Designing a nanobody against dynein light chain

Target, dynein light chain: MCDRKAVIKNADMSEEMQQEMQQDSVECATQALEKYNIEKDIAAHIKKEFDKKYNPTWHCIVGRNFGSYVTHETKHFIYFYLGQVAILLFKSG

Starting nanobody, numbered sequentially along the chain: EVQLVESGGGLVRAGGSLRLSCAASLRYSPNYRYFLGWFRQDPGKEREFVAAIGWRSGYPSYPDSVKGRFTISKDNARNAVYLQMNNLKPEDTAVYYCAVREISRSRPSLYDYWGQGTQVTVSS

The two are predicted to dock like this:
Amino acid sequence: MCDRKAVIKNADMSEEMQQEMQQDSVECATQALEKYNIEKDIAAHIKKEFDKKYNPTWHCIVGRNFGSYVTHETKHFIYFYLGQVAILLFKSG
Amino acid sequence: EVQLVESGGGLVRAGGSLRLSCAASLRYSPNYRYFLGWFRQDPGKEREFVAAIGWRSGYPSYPDSVKGRFTISKDNARNAVYLQMNNLKPEDTAVYYCAVREISRSRPSLYDYWGQGTQVTVSS
């Protein structure tokens, strides 16, 4: 896969520590796209890494064209693109 | 061990530009995530965050104090990170440190490795 520009579309990660989490969301998703070709496996990698680093329970959706309607914990939500791949990542539970 | 060597500091007049470089001896692995960053410090004060970049993604982060004036970039082939500083002001005078954080492990969110620093002096 070629270079993938990150474009944050919506984020609720507004504190100094949460800015690092936003940056790690992009870095972790980049790692996942380097390792996996199937969207489900990409999402699983991101979710598992975030559960490990920032505690359960995270949810991740990866795709090119999807609708979503979710409830998330305050300051634990990001929706962004890496190239043409959309990634929704949030904590709930 | 990660070793970091900064260069490119010096004396410049206000409104001028400098480009800092950081050579890093990073352990590359598909499983590791790194943030490389720049911090600056006046004597007797805490280090201030200036910029960070994700090593894989190239995604940058800046505080408002430097946004629009400073640009962080990377060159993976040279294991190097750069800080382009434009429109410099006397308040940008500080020692600038390169730092690396390895975030792949379940550890506290702290920068793990630091360079020795390079002096930037901006005269009026």

All structures here, and all verdicts on whether a change helps, harms or preserves binding, come from computation rather than measurement.

1. Q: What do R33Q and F35K in the nanobody's CDR1 do together with S57P in CDR2? A: Predicted binding is much weaker, and the starting design remains the parent. In the parent, Arg33 forms salt bridges with target Asp24 and Glu49, Phe35 lies against target Gln23, Asp24 and Glu27, and Ser57 hydrogen-bonds to target Glu27. The variant has no reliable pose. Glutamine lacks the charge, lysine the ring and proline the hydrogen-bond donors, so any of the three could be responsible.

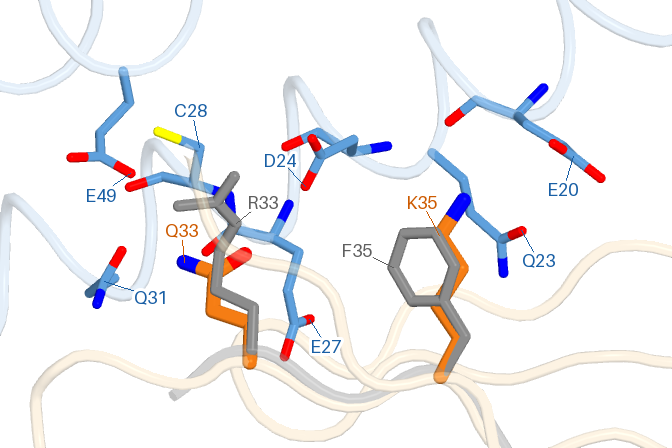
F35K and R33Q overlaid on the parent's pose near target Asp24, Glu27 and Glu49, with old side chains gray, new ones orange and target residues blue. Throughout, dashed lines are the polar contacts of just the one model drawn; the description keeps to bonds found in a majority of the models.

2. Q: How does R107S in CDR3 fare? A: It is far inferior by the score and is dropped. Arg107 hydrogen-bonds to target Lys53 through the backbone, while the serine variant cannot be placed with confidence. Serine could make the same backbone bond, so the contacts do not explain the loss.

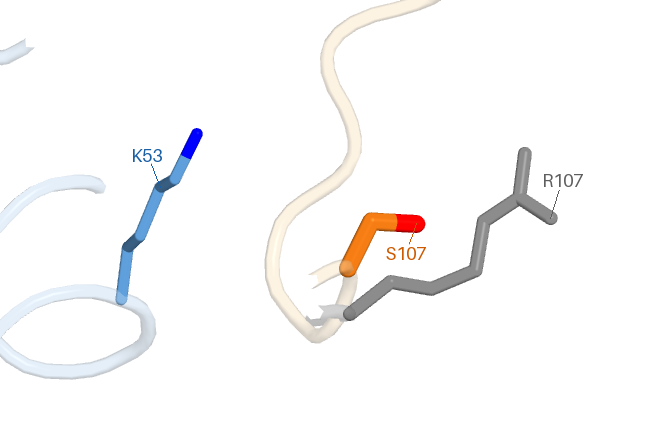
R107S beside target Lys53.

3. Q: What about two aromatic side chains, R33W and S57Y? A: The pair is computed to be highly unfavorable, and the parent stands. Tryptophan cannot form Arg33's salt bridges, and tyrosine is much bulkier than the serine that nestles against target Val26 and Glu27. No dependable pose emerges. Crowding is plausible, but the two effects cannot be separated.

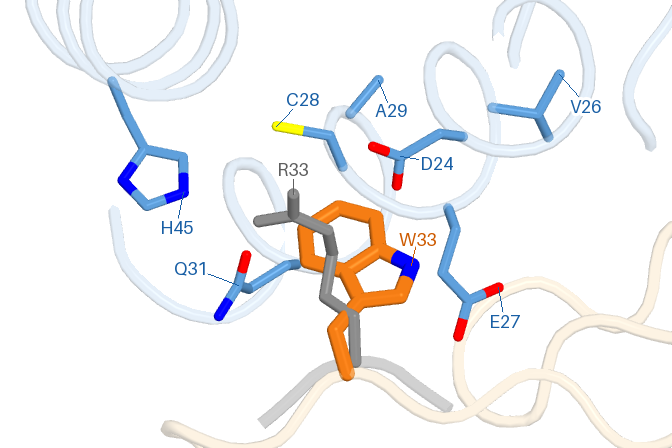
R33W overlaid on the parent's pose near target Asp24, Glu27 and Gln31.

4. Q: Does Y32N in CDR1 make a difference? A: Predicted binding is about the same, and Tyr32 stays. Both tyrosine and asparagine only graze target Gln31, so the ring seems to contribute little. The neighboring Arg33 loses its hydrogen bond to that glutamine at no evident cost.

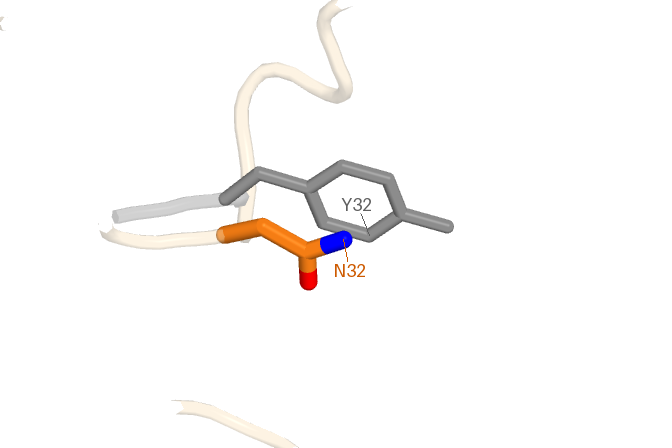
Y32N, with no target residue near enough to be drawn.

5. Q: And Y34K, two positions along? A: This variant is inferior by the score and is set aside. Tyr34 hardly reaches target Glu27, yet with lysine the pose becomes uncertain. So slight a contact does not account for that; the ring may instead support the nanobody's own loops.

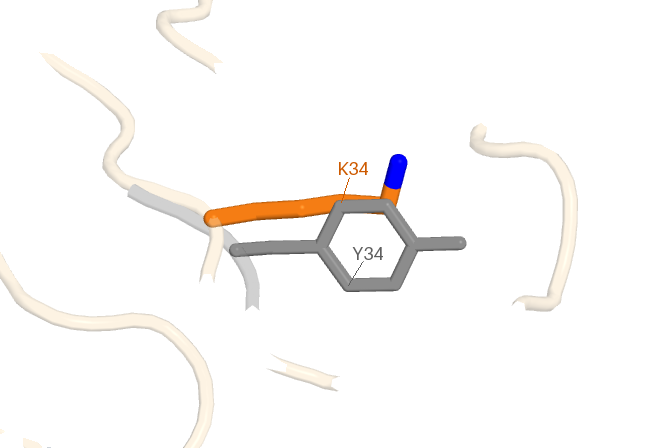
Y34K, with no target residue near enough to be drawn.

6. Q: What happens with R33Q alone? A: Predicted binding is far weaker, so Arg33 is retained. Besides its two salt bridges, the arginine rests against target Glu27, Cys28 and Gln31 and hydrogen-bonds to the last. Neutral glutamine leaves no convincing pose. This particular parent may depend on a positive charge near the target's acidic residues.

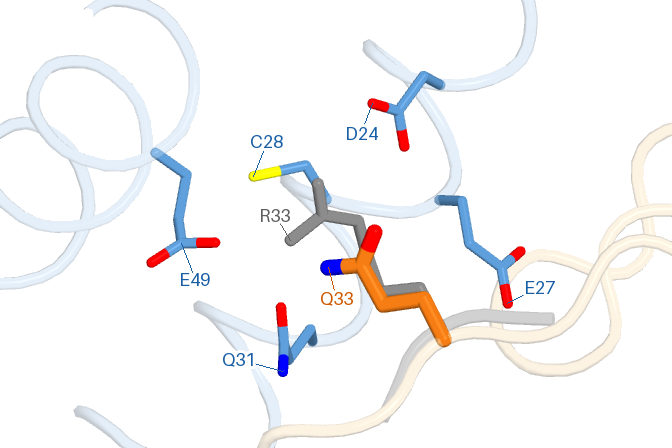
R33Q overlaid on the parent's pose near target Asp24, Glu27 and Glu49.

7. Q: How do R33Y, R56H and I103V, one in each CDR, work together? A: The computed effect is strongly unfavorable, and none is kept. In the parent, Arg56 forms a salt bridge with target Glu34, and Ile103 sits against target Asp24 and Lys53. The variant, which has no trustworthy pose, gives up both Arg33 and Arg56. Lost charge pairing is a possible cause, though no change is isolated.

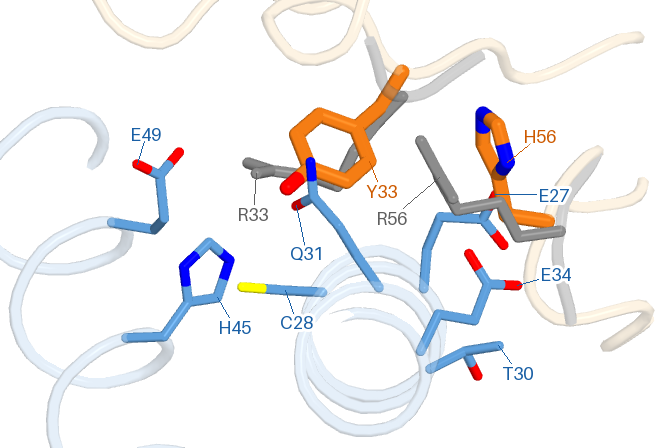
R33Y and R56H overlaid on the parent's pose near target Gln31, Glu34 and Glu49.

8. Q: What does R107L do? A: By the score it is far inferior, and the parent is unchanged. As with serine, a well-defined pose gives way to an uncertain one. Since a small polar residue and a hydrophobic one both fare poorly, arginine may do something beyond the backbone bond to target Lys53, such as shaping CDR3.

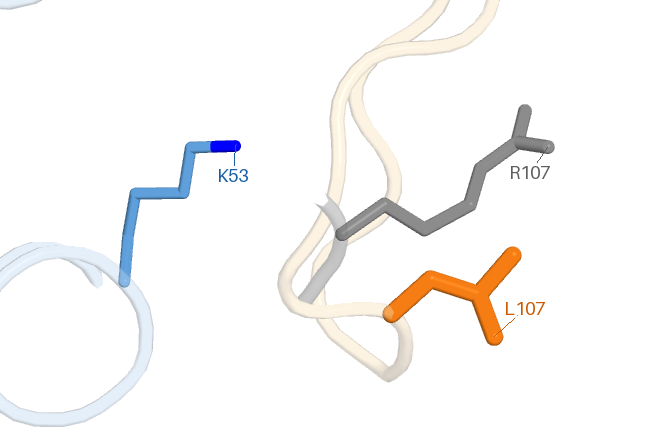
R107L overlaid on the parent's pose beside target Lys53.

9. Q: What is the effect of S61R in CDR2? A: Much weaker binding is predicted, and Ser61 stays. The serine fits against target Gln23, whereas the arginine variant finds no clear pose. There may be too little room here for a long, charged side chain.

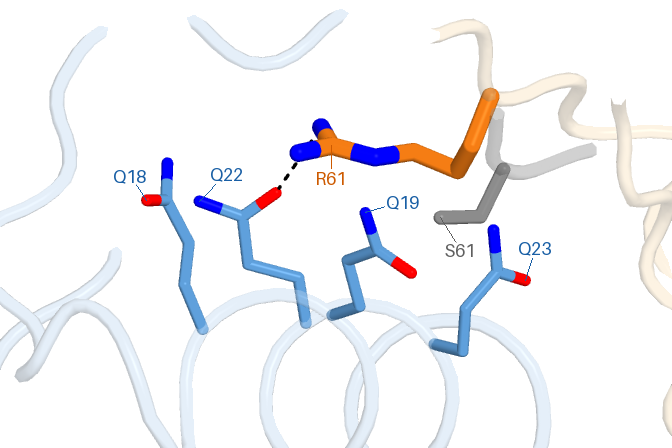
S61R near target Gln19, Gln22 and Gln23.

10. Q: How does S109G in CDR3 turn out? A: Predicted binding is stronger, and this variant becomes the parent. Ser109 has no consistent contact with the target, but Gly109 makes a backbone hydrogen bond to target Glu20. The nanobody's Ile103 and Ser106 also gain backbone bonds to target Lys53, although Ile103 stops packing against it and Arg33 loses its bond to target Gln31. Glycine's flexibility probably lets the loop settle into a better position.

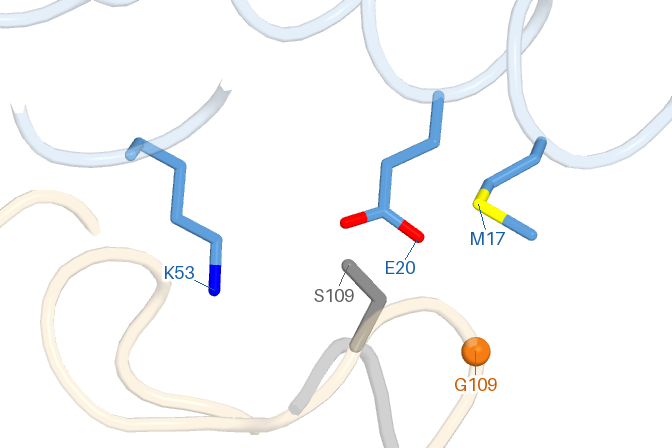
S109G near target Met17, Glu20 and Lys53.

11. Q: What comes of combining Y59R, R101Y and R107S? A: The combination is computed to be very unfavorable and is discarded. Tyr59 covers target Ala6, Ile8, Gln23 and Val26, a largely nonpolar patch unlikely to suit arginine. Arg101 pairs with target Glu20, though it also lies near the like-charged target Lys53, which Arg107 now only brushes. The variant's pose is unresolved, and the blame cannot be apportioned, although R107S was already costly alone.

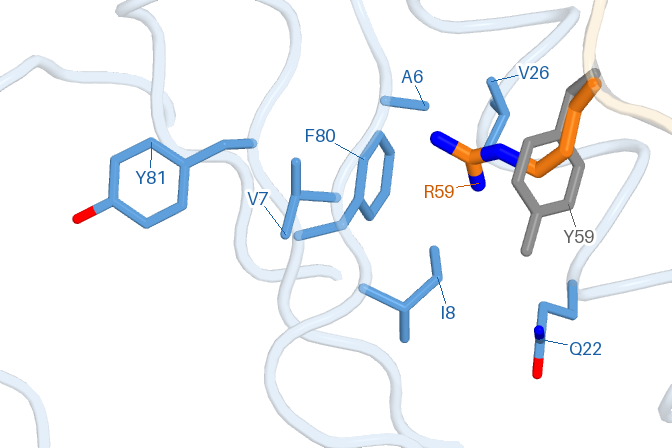
Y59R overlaid on the parent's pose near target Ala6, Ile8 and Val26.

12. Q: What about F35V, Y59L and P60A? A: The variant is superior by the score, and all three changes pass into the new parent. Val35 keeps contact with target Gln23 but leaves Asp24 and Glu27. Leu59 still meets target Gln23 and Val26, giving up tyrosine's reach to Ala6 and Ile8 and its hydrogen bond to Gln22. Ala60, like proline, scarcely meets the target. Elsewhere, the nanobody's Phe49 gains contact with target Gln19, and Arg33 regains its bond to target Gln31 while losing the salt bridge to Asp24. Smaller side chains may let the nanobody seat differently, but no single change can be credited.

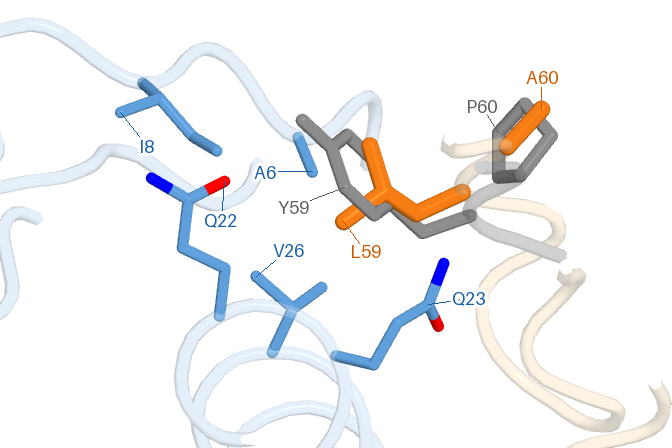
Y59L and P60A near target Ile8, Gln23 and Val26.

13. Q: How do V35W and A52L fare? A: Predicted binding is far weaker, so the parent stays. Val35 rests on target Gln23 and Ala52 sits just within reach of it. With both enlarged, no pose is well supported, which suggests crowding around that glutamine.

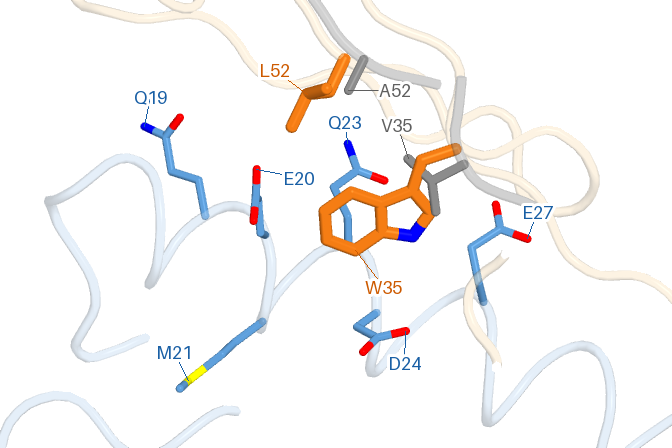
V35W and A52L near target Glu20, Gln23 and Asp24.

14. Q: What happens when R33S is paired with L110K in CDR3? A: The pair is computed to be favorable and is carried forward. Ser33 keeps the hydrogen bond to target Gln31 but gives up the salt bridge to Glu49. Leu110 only skims target Glu20, and Lys110 has no lasting contact. Meanwhile, the nanobody's Asn31 gains a backbone bond to target Gln31, Ser57 gains contact with target Glu27, and Arg101 gains a salt bridge to target Glu20, while contacts from Phe49, Gly54 and Ser61 fade. Either change could drive the gain. Arg33 had already lost one salt bridge, which may explain why it can now be replaced.

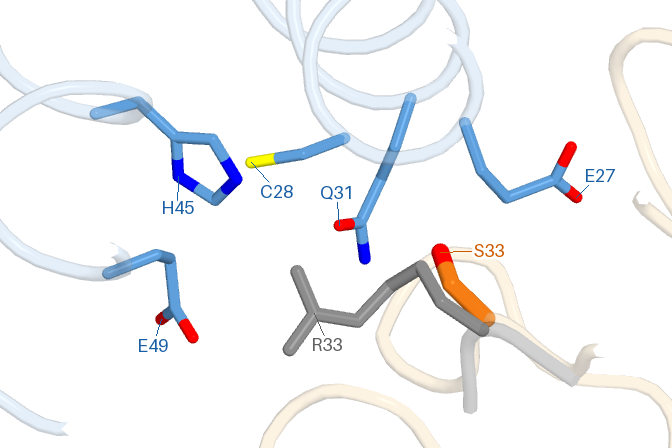
R33S near target Glu27, Gln31 and Glu49.

15. Q: What do N31D and R56T do? A: Weaker binding is predicted, and neither is adopted. Asp31 trades asparagine's hydrogen bonds to target Gln31 and Lys35 for a salt bridge with Lys35. Thr56 hydrogen-bonds to target Glu27 and Gln31 but loses arginine's salt bridge to Glu34. The nanobody's Pro30 and Ser104 also lose hydrogen bonds. The new interactions apparently do not make up for the old.

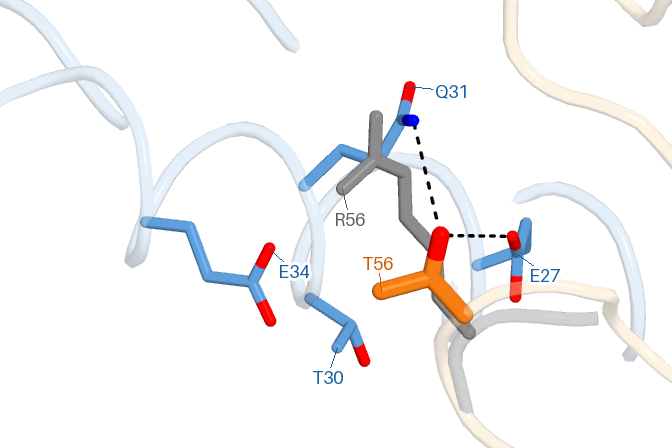
R56T near target Glu27, Thr30, Gln31 and Glu34.

16. Q: Does L59F alter the result? A: The variant is level with the parent by the score, so Leu59 remains. Leucine in this parent touches target Ile8, Gln23 and Val26, and phenylalanine adds Ala6 and Gln22. Both keep the backbone bond to target Gln23. The patch seems to accept either hydrophobic side chain, and broader contact brings no computed benefit.

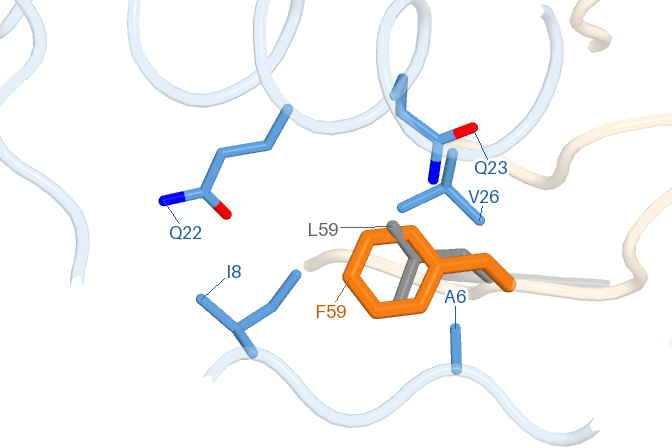
L59F near target Ala6, Ile8, Gln23 and Val26.

17. Q: What if V35F and G109S restore two starting residues? A: The variant is far inferior by the score and is not kept. The nanobody adopts a different pose. Phe35 lies on target Glu27 and Thr30 instead of Gln23, and Ser109 bonds to the backbone of target Arg4 in place of glycine's bond to Glu20. This fits the earlier benefit of Gly109, though the added bulk at 35 may also contribute.

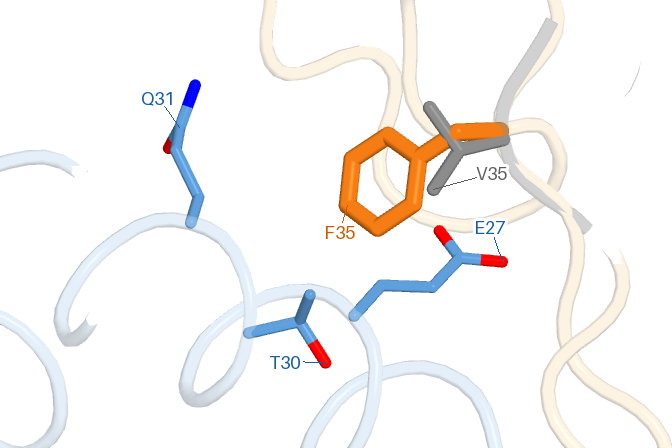
V35F near target Glu27, Thr30 and Gln31, with the parent overlaid on the variant's pose.

18. Q: How do R56G and I103V turn out? A: Predicted binding is weaker, and the parent is retained. Val103 keeps isoleucine's contacts with target Asp24, Glu27 and Lys53. Gly56 preserves the backbone bond to target Glu27 but loses the Glu34 salt bridge and the packing along Glu27, Thr30 and Gln31. The neighboring Ser57 also stops packing against target Glu27. Losing arginine is the likelier cause, although it is not tested alone.

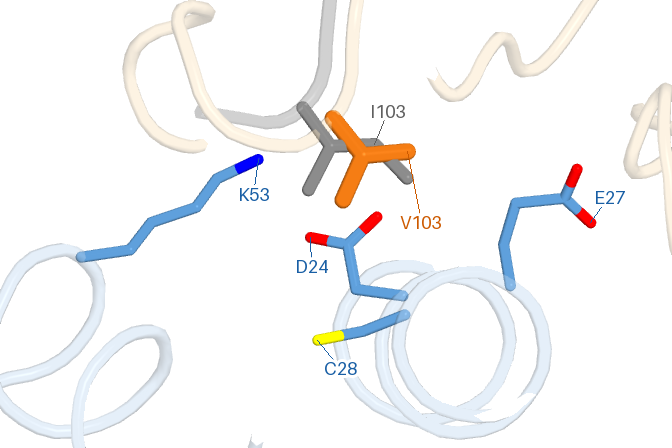
I103V near target Asp24, Glu27 and Lys53.

The best design is variant 14, which carries R33S, F35V, Y59L, P60A, S109G and L110K. Its predicted binding is much stronger than the starting design's, and its interface is modelled with moderate confidence.

Final sequence: EVQLVESGGGLVRAGGSLRLSCAASLRYSPNYSYVLGWFRQDPGKEREFVAAIGWRSGLASYPDSVKGRFTISKDNARNAVYLQMNNLKPEDTAVYYCAVREISRSRPGKYDYWGQGTQVTVSS

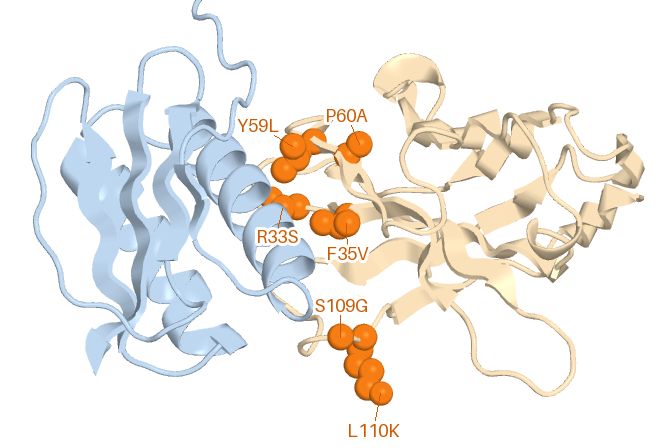
The final complex, with the target pale blue, the nanobody pale orange and the side chains that differ from the start shown as orange spheres.

The predictions favor a binder that lines this target's polar helical surface with hydrogen bonds, many through the backbone. Nanobody positions 30, 31 and 33 engage target Gln31, positions 55 to 57 hold target Glu27, and CDR3 reaches target Glu20 and Lys53. Arginines at 56 and 101 supply salt bridges to target Glu34, Glu20 and Asp24, and every variant replacing either is inferior by the score, though always alongside other changes. Position 33 can be a small hydrogen-bonding serine in the final background, whereas the starting design does not tolerate losing its arginine to glutamine.

The models also favor glycine at 109, leucine or phenylalanine at 59 over target Ile8 and Val26, and small side chains at 35, 52 and 61 around target Gln23. They argue against adding bulk near that glutamine and against replacing the nanobody's Tyr34 or Arg107, whose modest contacts understate their predicted importance.